# Shaping a minibinder against a GNAT acetyltransferase

Our target was a GNAT-family acetyltransferase from Desulfocapsaceae, and our starting point was a 92-residue minibinder.

Target sequence: MNITIAPIKPKDREQLVQIIKRQKNFLKCEIDIAIEVIDATFHPKEDYRVLAAADPQQRMLGFVSYGPIPLTENRFDLYWIAVDPQQGRHGIGTMLLAEMEKRLSANTPVHIYIDTSSTEGYLPARRFYEKQGYEIVAHMQDFYRNGDDKIVYRKVC

Starting binder: GAELSEEELILLIRILRRYYHKAVRAYQIMFGGAGSDDDDDGFFFFGPSDDDDGDEERRERRQRLRQRFARQLAQLKEQVDEIVEEIEQQMR

Co-folded model of the target and the binder:
Amino acid sequence: MNITIAPIKPKDREQLVQIIKRQKNFLKCEIDIAIEVIDATFHPKEDYRVLAAADPQQRMLGFVSYGPIPLTENRFDLYWIAVDPQQGRHGIGTMLLAEMEKRLSANTPVHIYIDTSSTEGYLPARRFYEKQGYEIVAHMQDFYRNGDDKIVYRKVC
Amino acid sequence: GAELSEEELILLIRILRRYYHKAVRAYQIMFGGAGSDDDDDGFFFFGPSDDDDGDEERRERRQRLRQRFARQLAQLKEQVDEIVEEIEQQMR
């Protein structure tokens, strides 16, 4: 499968929202949140970015969203990574992260940070980030609630 | 000059929007989950989390919290949008 990864355009929006909607049990307001995640990159003078993976027929397969951390030098947050559930096992998440890292580090080394949870529901995400070369740099006990710690991963690219 | 330059106002807008995105991220972490294999990972904005079988009170408390925080996110978005609009109006 020949996959291209590029910044989204307004025409891509609806397909990406449908990737999110294919997850079960969305509240109405959570759909609005998903729309904002997609639309945020289109605001004027915005440095928030969204890359999407597409097949040769321009079917959207997943996306990653990220942006610079204000008042820092060459430091970025990854906010979202989402892959169409029907497209799993094709390495799309790995390709999205790799393209983000390549673009961010094109001119100078950068640090990329990812927040996640210590809970069992996030074990697959933690394994994924570690496999991609991210390492834990912060562990804040009970940050979200009792028994749910904030774990911060970082990679220097 | 003025208390904030145009460049500083743009930075303030970006900070406000990033705060919203961080809050959304925290919400996703608390009420969502990640489904992936070792080769590919997508964050699902929300996946059901049965905290356990047989603990109905914990499940109900979690659902009440999810609804409350979703409302707080909606309020935050409205407030951020209003402040950003005011700032942008000043800059034209």

The target's site ran from an acidic patch at Glu46 and Asp47, across Tyr79 and Trp80, to the loops bearing Tyr122 and Tyr144. The binder covered it with two helices and two short strands.

Nothing here was measured: every structure and binding effect was a computational prediction. A script chose several mutations per step, and each variant was compared with the running best. Mutated residues always belong to the binder, and their contact partners to the target.

## The first helix and its neighbours

Step 1 put histidine in place of Arg18, methionine in place of His21, serine in place of Ala34 and asparagine in place of Asp41. Arg18 had paired with the target's Glu46 and Asp47, His21 and Ala34 had rested against tyrosines, and Asp41 had made little contact. The variant scored level with the start and was not kept. His18 traded the salt bridges for a hydrogen bond to Tyr79, perhaps an even exchange.

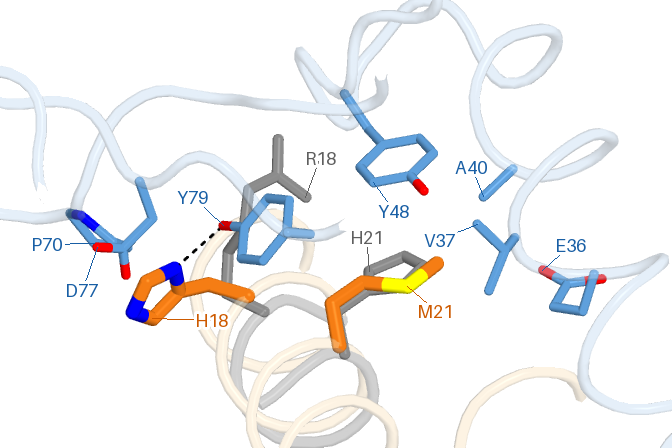
Binder His18 and Met21 near target Tyr48, Pro70 and Tyr79, with old side chains gray, new ones orange and target residues blue. Throughout, dashed lines are the polar contacts of just the one model drawn; the description keeps to bonds found in a majority of the models.

Step 2 tried phenylalanine in place of Leu11, lysine in place of Arg18, histidine in place of Gln28 and tyrosine in place of Phe43. Leu11 had touched Leu71, Arg18 the acidic patch, Gln28 Tyr122, and Phe43 Ile81, Ala125 and Tyr129. The modelled interaction got weaker. Lys18 found Asp77, but Tyr43 moved to Val83, possibly because its hydroxyl suited the old, largely nonpolar spot poorly.

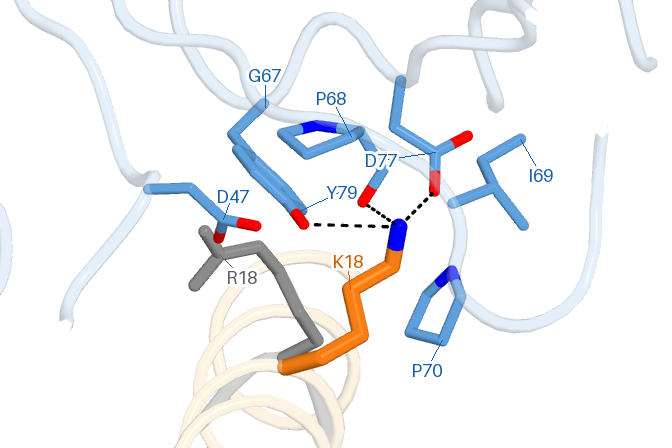
Lysine in place of binder Arg18, near target Pro68, Asp77 and Tyr79.

In step 3 we saw histidine in place of Arg17, leucine in place of Lys22, alanine in place of Arg62 and threonine in place of Leu65. Arg17 had paired with Glu46, and Lys22 with Asp77 and Asp115. Arg62 had sat near Arg145, while Leu65 had no lasting partner. By the score, little changed, so the start stayed. His17 hydrogen-bonded to Glu46 and Arg18 took over Asp77, which, with less charge repulsion, may have offset the lost salt bridges.

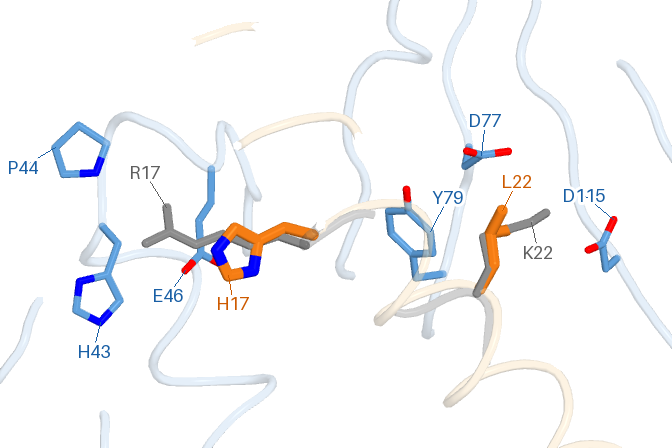
Binder His17 and Leu22 with target Glu46, Asp77, Tyr79 and Asp115.

## Around the target's Glu30 and the binder's strands

Step 4 brought glutamine in place of both Arg14 and Arg17, glutamate in place of Tyr27 and leucine in place of Arg66. The first two had bound the acidic patch, and the others Glu30. This variant scored far below the running best. No reliable binding arrangement emerged; plausibly, removing three positive charges and adding a negative one suited these acidic surfaces badly.

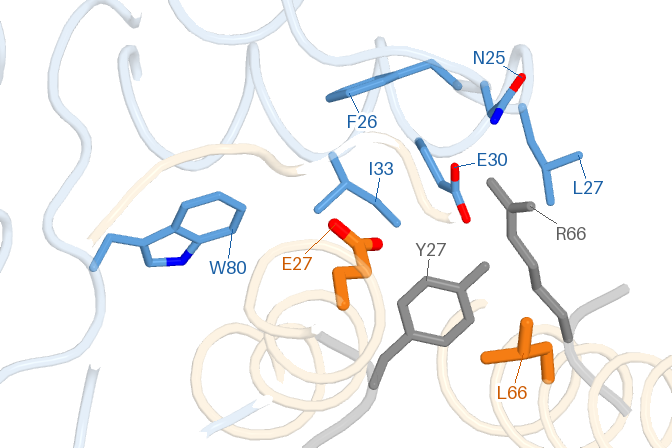
Binder Glu27 and Leu66 overlaid on the earlier pose, near target Leu27 and Glu30.

Step 5 placed leucine in place of His21, glutamine in place of Arg25, serine in place of Ala34 and isoleucine in place of Gly42. His21 had touched Val37, Tyr48 and Tyr79, Arg25 the backbone of Tyr79 and Asp115, and Ala34 the stretch from Gly121 to Ala125. Gly42 had no regular contact. The result was expected to be a stronger binder, and all four mutations were carried forward.

Leu21 kept its predecessor's partners, Gln25 bonded to the backbone of Leu78 and Tyr79, and Ser34 added bonds to that of Gly121 and Ala125. Ile42 nestled against Ile81, Ala125 and Phe128. Burying a hydrophobic side chain there probably helped, although no mutation was tested alone.

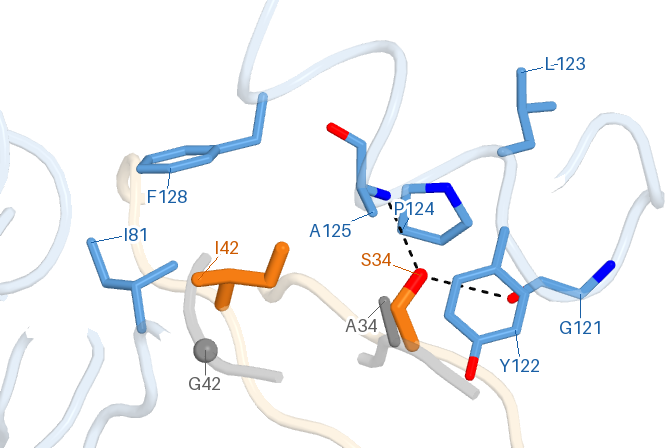
Binder Ser34 and Ile42 among target Ile81, Gly121, Ala125 and Phe128.

Next, step 6 had lysine in place of Arg17, glutamate in place of Gly32, leucine in place of Asp39 and tyrosine in place of Arg66. The arginines had paired with Glu46 and Glu30 respectively, Gly32 had grazed Tyr122, and Asp39 had no steady partner. The design was far inferior by the score. Its placement was uncertain, but losing Arg66's salt bridge was again a suspect.

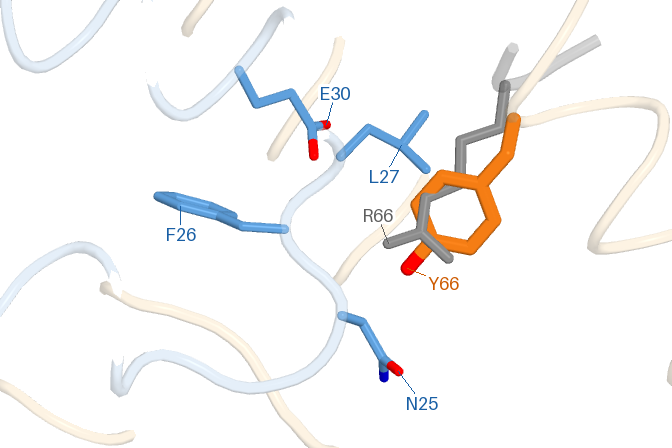
Tyrosine in place of binder Arg66, with target Asn25, Leu27 and Glu30.

Step 7 used valine in place of Leu11, leucine in place of Arg18, alanine in place of Gly32 and leucine in place of Phe46. Leu11 had touched Leu71, Arg18 now Asp77, and Gly32 Tyr122 only lightly. Phe46 had bonded to Lys24 through its backbone and lain against Phe26 and Glu30. The modelled interaction got much weaker. Leu18 could form no salt bridge and Leu46 held no stable contact, suggesting that the second strand had lost an anchor.

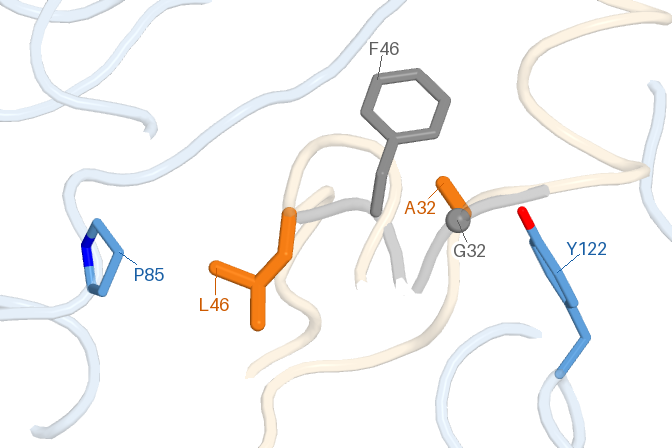
Binder Ala32 and Leu46, old binder overlaid on the new pose, with target Pro85 and Tyr122.

Step 8 introduced serine in place of Arg17, lysine in place of Gly33 and methionine in place of Phe45. These had contacted Glu46, Tyr122 and Lys24 respectively. The variant scored above the running best and replaced it. Ser17 hydrogen-bonded to Glu46, Lys33 added contact with Gly121, and Met45 stayed on Lys24. The binder's Val24 and Gln25 also settled against Trp80, so the gain may have come from a closer overall fit.

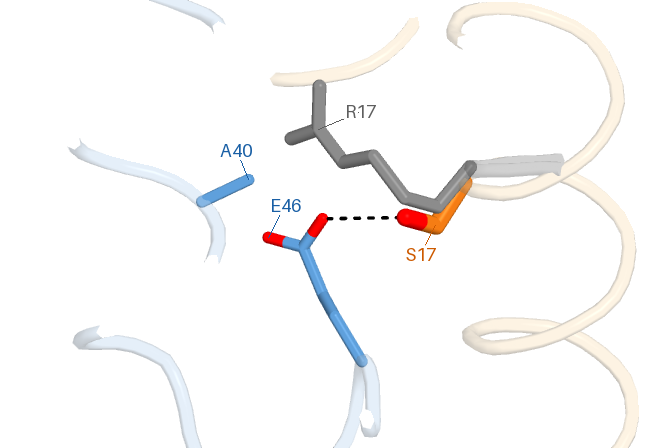
Serine in place of binder Arg17, near target Ala40 and Glu46.

## The central aromatic patch and the binder's acidic loop

Step 9 set valine in place of Ile13, arginine in place of Lys22 and leucine in place of Val24. Ile13 had touched Lys45 and Glu46, Lys22 its two aspartates and Tyr79, and Val24 Ile33, Val37 and Trp80. This was expected to be a weaker binder. Arg22 kept both salt bridges, but positions 24 and 25 lost Trp80, perhaps because larger side chains nudged the helix away.

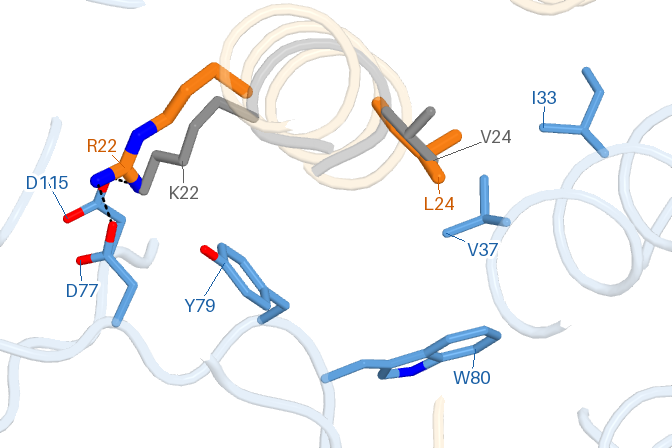
Binder Arg22 and Leu24 with target Ile33, Asp77, Trp80 and Asp115.

Step 10 combined methionine in place of Val24, valine in place of Ile29, tryptophan in place of Asp40 and aspartate in place of Glu88. Val24 had touched Trp80, and Ile29 Asp115 through Ser117 and Tyr144. Asp40 had bonded to Gly93, Thr94 and Lys131, while Glu88 had just brushed Lys45. The score fell far below the running best. No trustworthy pose was found, though a bulky ring seemed a poor substitute for Asp40's polar network.

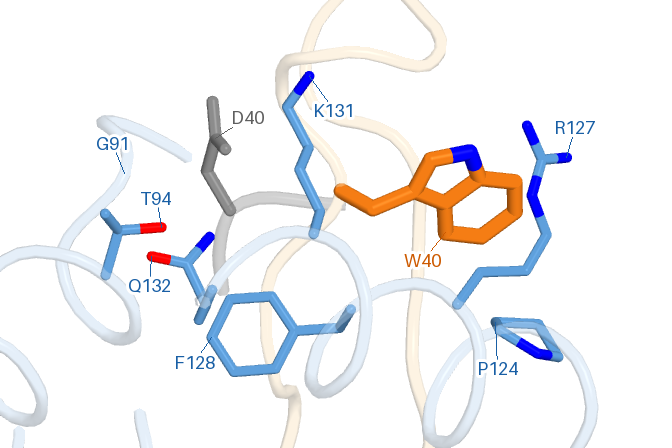
Tryptophan in place of binder Asp40, near target Thr94, Phe128 and Lys131.

For step 11, it was phenylalanine in place of Leu21, isoleucine in place of Lys22, glutamate in place of Asp37 and tryptophan in place of Ile42. Leu21 had sat on the central aromatics, Lys22 by its aspartates, Asp37 on Arg89, and Ile42 against Ile81, Ala125 and Phe128. The modelled interaction weakened sharply. Ile22 and Glu37 lacked steady partners, and Trp42 touched only Val83, probably too large for the isoleucine's niche.

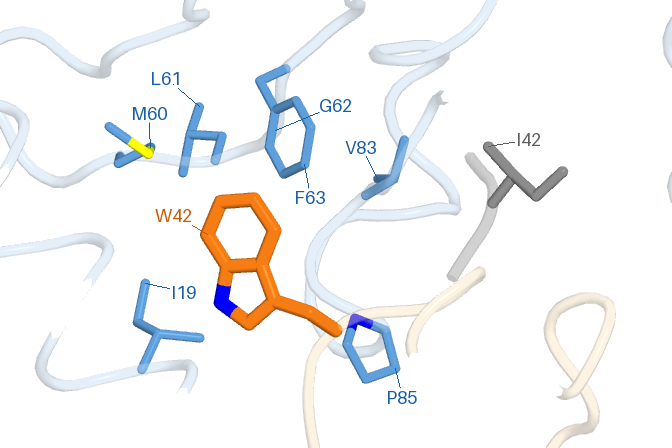
Tryptophan in place of binder Ile42, old binder overlaid on the new pose, with target Phe63, Val83 and Pro85.

## The acidic patch and the Tyr122 loop

Step 12 put isoleucine in place of Leu11, aspartate in place of Ser17 and tryptophan in place of Phe44. Leu11 had touched Leu71, Ser17 Glu46, and Phe44 Gln23 and Tyr122. By the score, the variant was inferior. Trp44 shifted to Phe63, and Asp17 lay near Asp47, where repulsion may have loosened the neighbouring helix contacts.

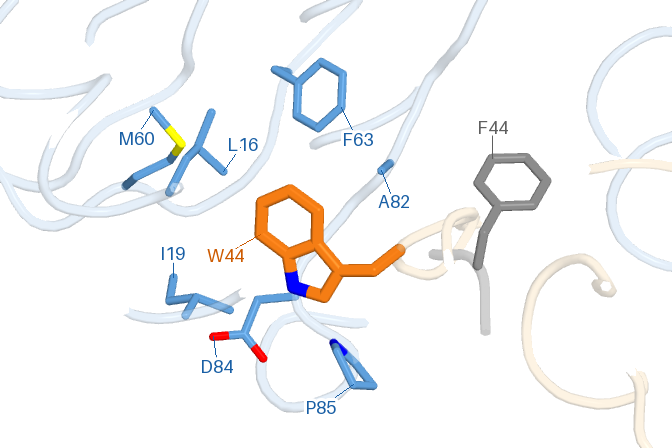
Tryptophan in place of binder Phe44, old binder overlaid on the new pose, with target Phe63, Ala82 and Pro85.

Step 13 tried methionine in place of both Arg18 and Ser34, and glutamine in place of Glu88. Arg18 had paired with Asp77, Ser34 had bonded to Gly121 and Ala125, and Glu88 had hardly reached Lys45. It scored below the running best. Both methionines made packing contacts, but these apparently did not repay the lost salt bridge and hydroxyl bonds.

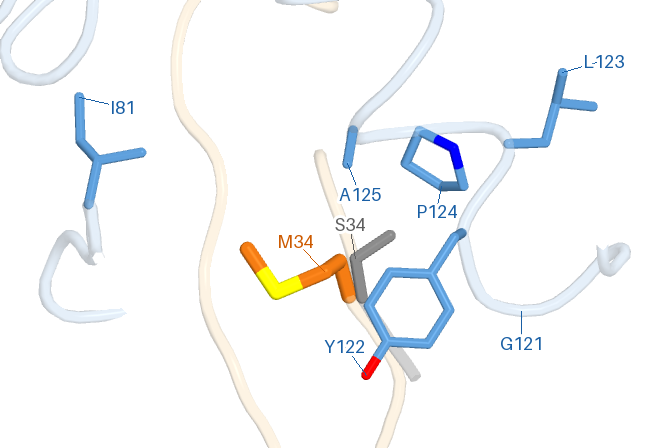
Methionine in place of binder Ser34, near target Gly121, Tyr122 and Ala125.

## The two helices and the second strand

Step 14 had phenylalanine in place of Ala26, arginine in place of Tyr27 and tryptophan in place of Arg66. Ala26 had skimmed Tyr144, and the other two had held Glu30. The prediction was for a much weaker binder. Without a dependable pose the cause stayed unclear, but offering Glu30 a different arginine did not rescue the combination.

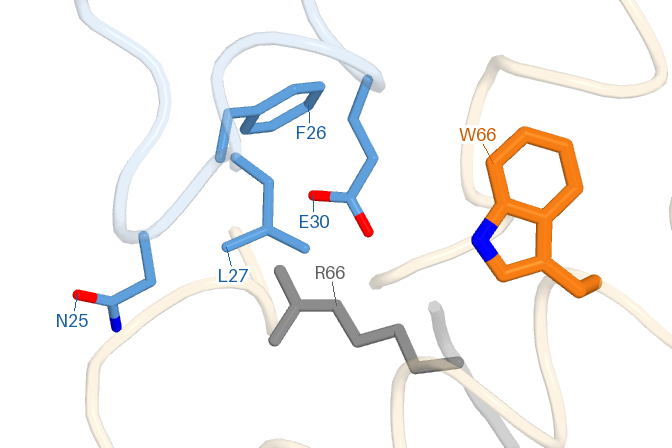
Tryptophan in place of binder Arg66, overlaid on the earlier pose, near target Leu27 and Glu30.

Step 15 brought valine in place of Ile13, methionine in place of Arg14, arginine in place of Gln25 and glycine in place of Met30. Ile13 and Arg14 had covered the acidic patch, Gln25 Leu78 through Trp80, and Met30 Tyr144. The design scored far below the running best. Met14 touched only Pro70, Arg25 reached Asp115 instead, and Gly30 left Tyr144, so losses along the whole helix probably added up.

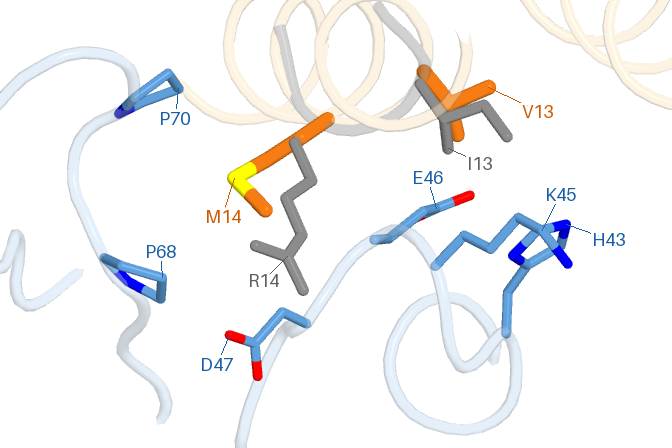
Binder Val13 and Met14 near target Lys45, Glu46, Asp47 and Pro70.

Step 16 used valine in place of Ile29, leucine in place of Pro48 and tyrosine in place of Arg66. Ile29 had spanned Asp115 to Ser117 and Tyr144, Pro48 had no regular partner, and Arg66 had engaged Asn25, Leu27 and Glu30. The modelled interaction became far weaker. Val29 kept only Ser117 and Tyr144, and Tyr66 only Leu27, suggesting that reach mattered at one position and polar bonding at the other.

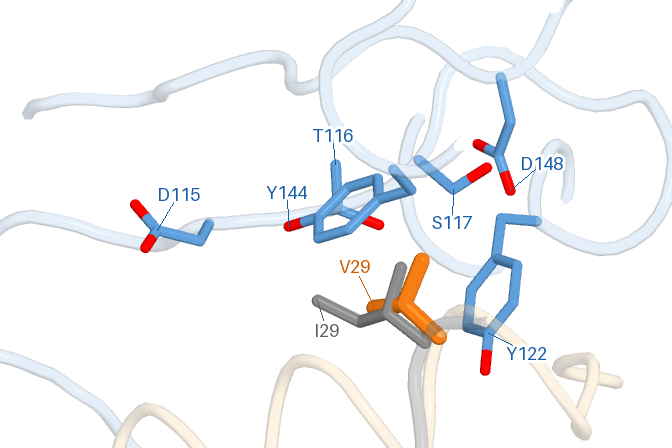
Valine in place of binder Ile29, among target Asp115, Thr116, Ser117 and Tyr144.

Step 17 introduced valine in place of Ile13, glutamate in place of Asp38 and arginine in place of Phe46. Ile13 had touched Lys45 and Glu46, Asp38 had grazed Arg89, and Phe46 had lain along Lys24 to Phe26. The outcome was inferior by the score. Val13 lost Glu46, Glu38 found no steady partner and Arg46 made only glancing contact, again hinting that the ring had anchored the strand.

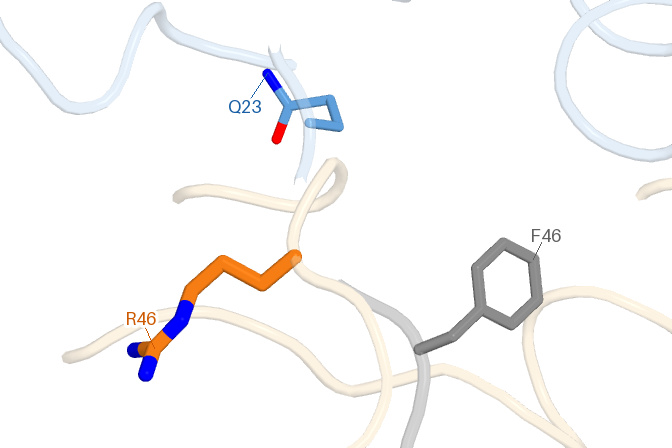
Arginine in place of binder Phe46, old binder overlaid on the new pose, with target Gln23.

## What this target wants

The best design came from step 8. It carried Ser17, Leu21, Gln25, Lys33, Ser34, Ile42 and Met45, scored above the start and had a confidently predicted interface.

Final binder: GAELSEEELILLIRILSRYYLKAVQAYQIMFGKSGSDDDDDIFFMFGPSDDDDGDEERRERRQRLRQRFARQLAQLKEQVDEIVEEIEQQMR

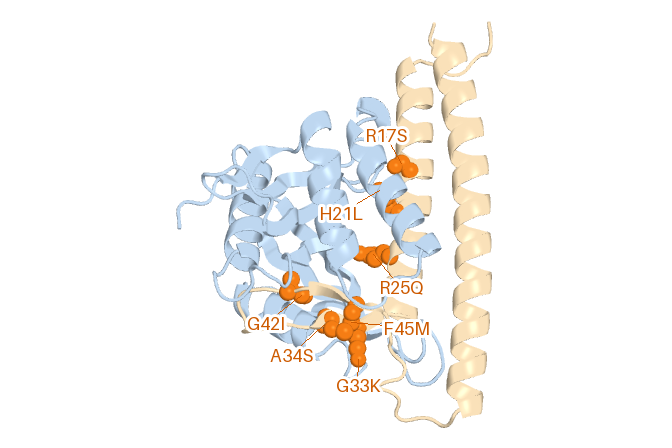
The final complex, target pale blue and binder pale orange, with side chains that differ from the start as orange spheres.

Because mutations came in groups, these lessons remain inferences. The predictions favored positive binder residues facing target acids: Arg14 at Asp47, Arg18 and Lys22 at Asp77, and especially Arg66 at Glu30, beside the binder's Tyr27. Every variant lacking Arg66 scored far lower, whereas losing the charge at 18 or 22 was sometimes tolerated.

They also favored moderately sized hydrophobic side chains at binder Ile13, Leu21, Val24, Ile29 and Ile42, with an aromatic ring at 46. Polar Ser17, Gln25, Ser34 and Asp40 supplied hydrogen bonds, many to the target's backbone. The changes to avoid, by these predictions, were a negative charge at binder position 17 or 27, shortening Ile13 or Ile29, enlarging Val24, and tryptophan at 40, 42 or 44.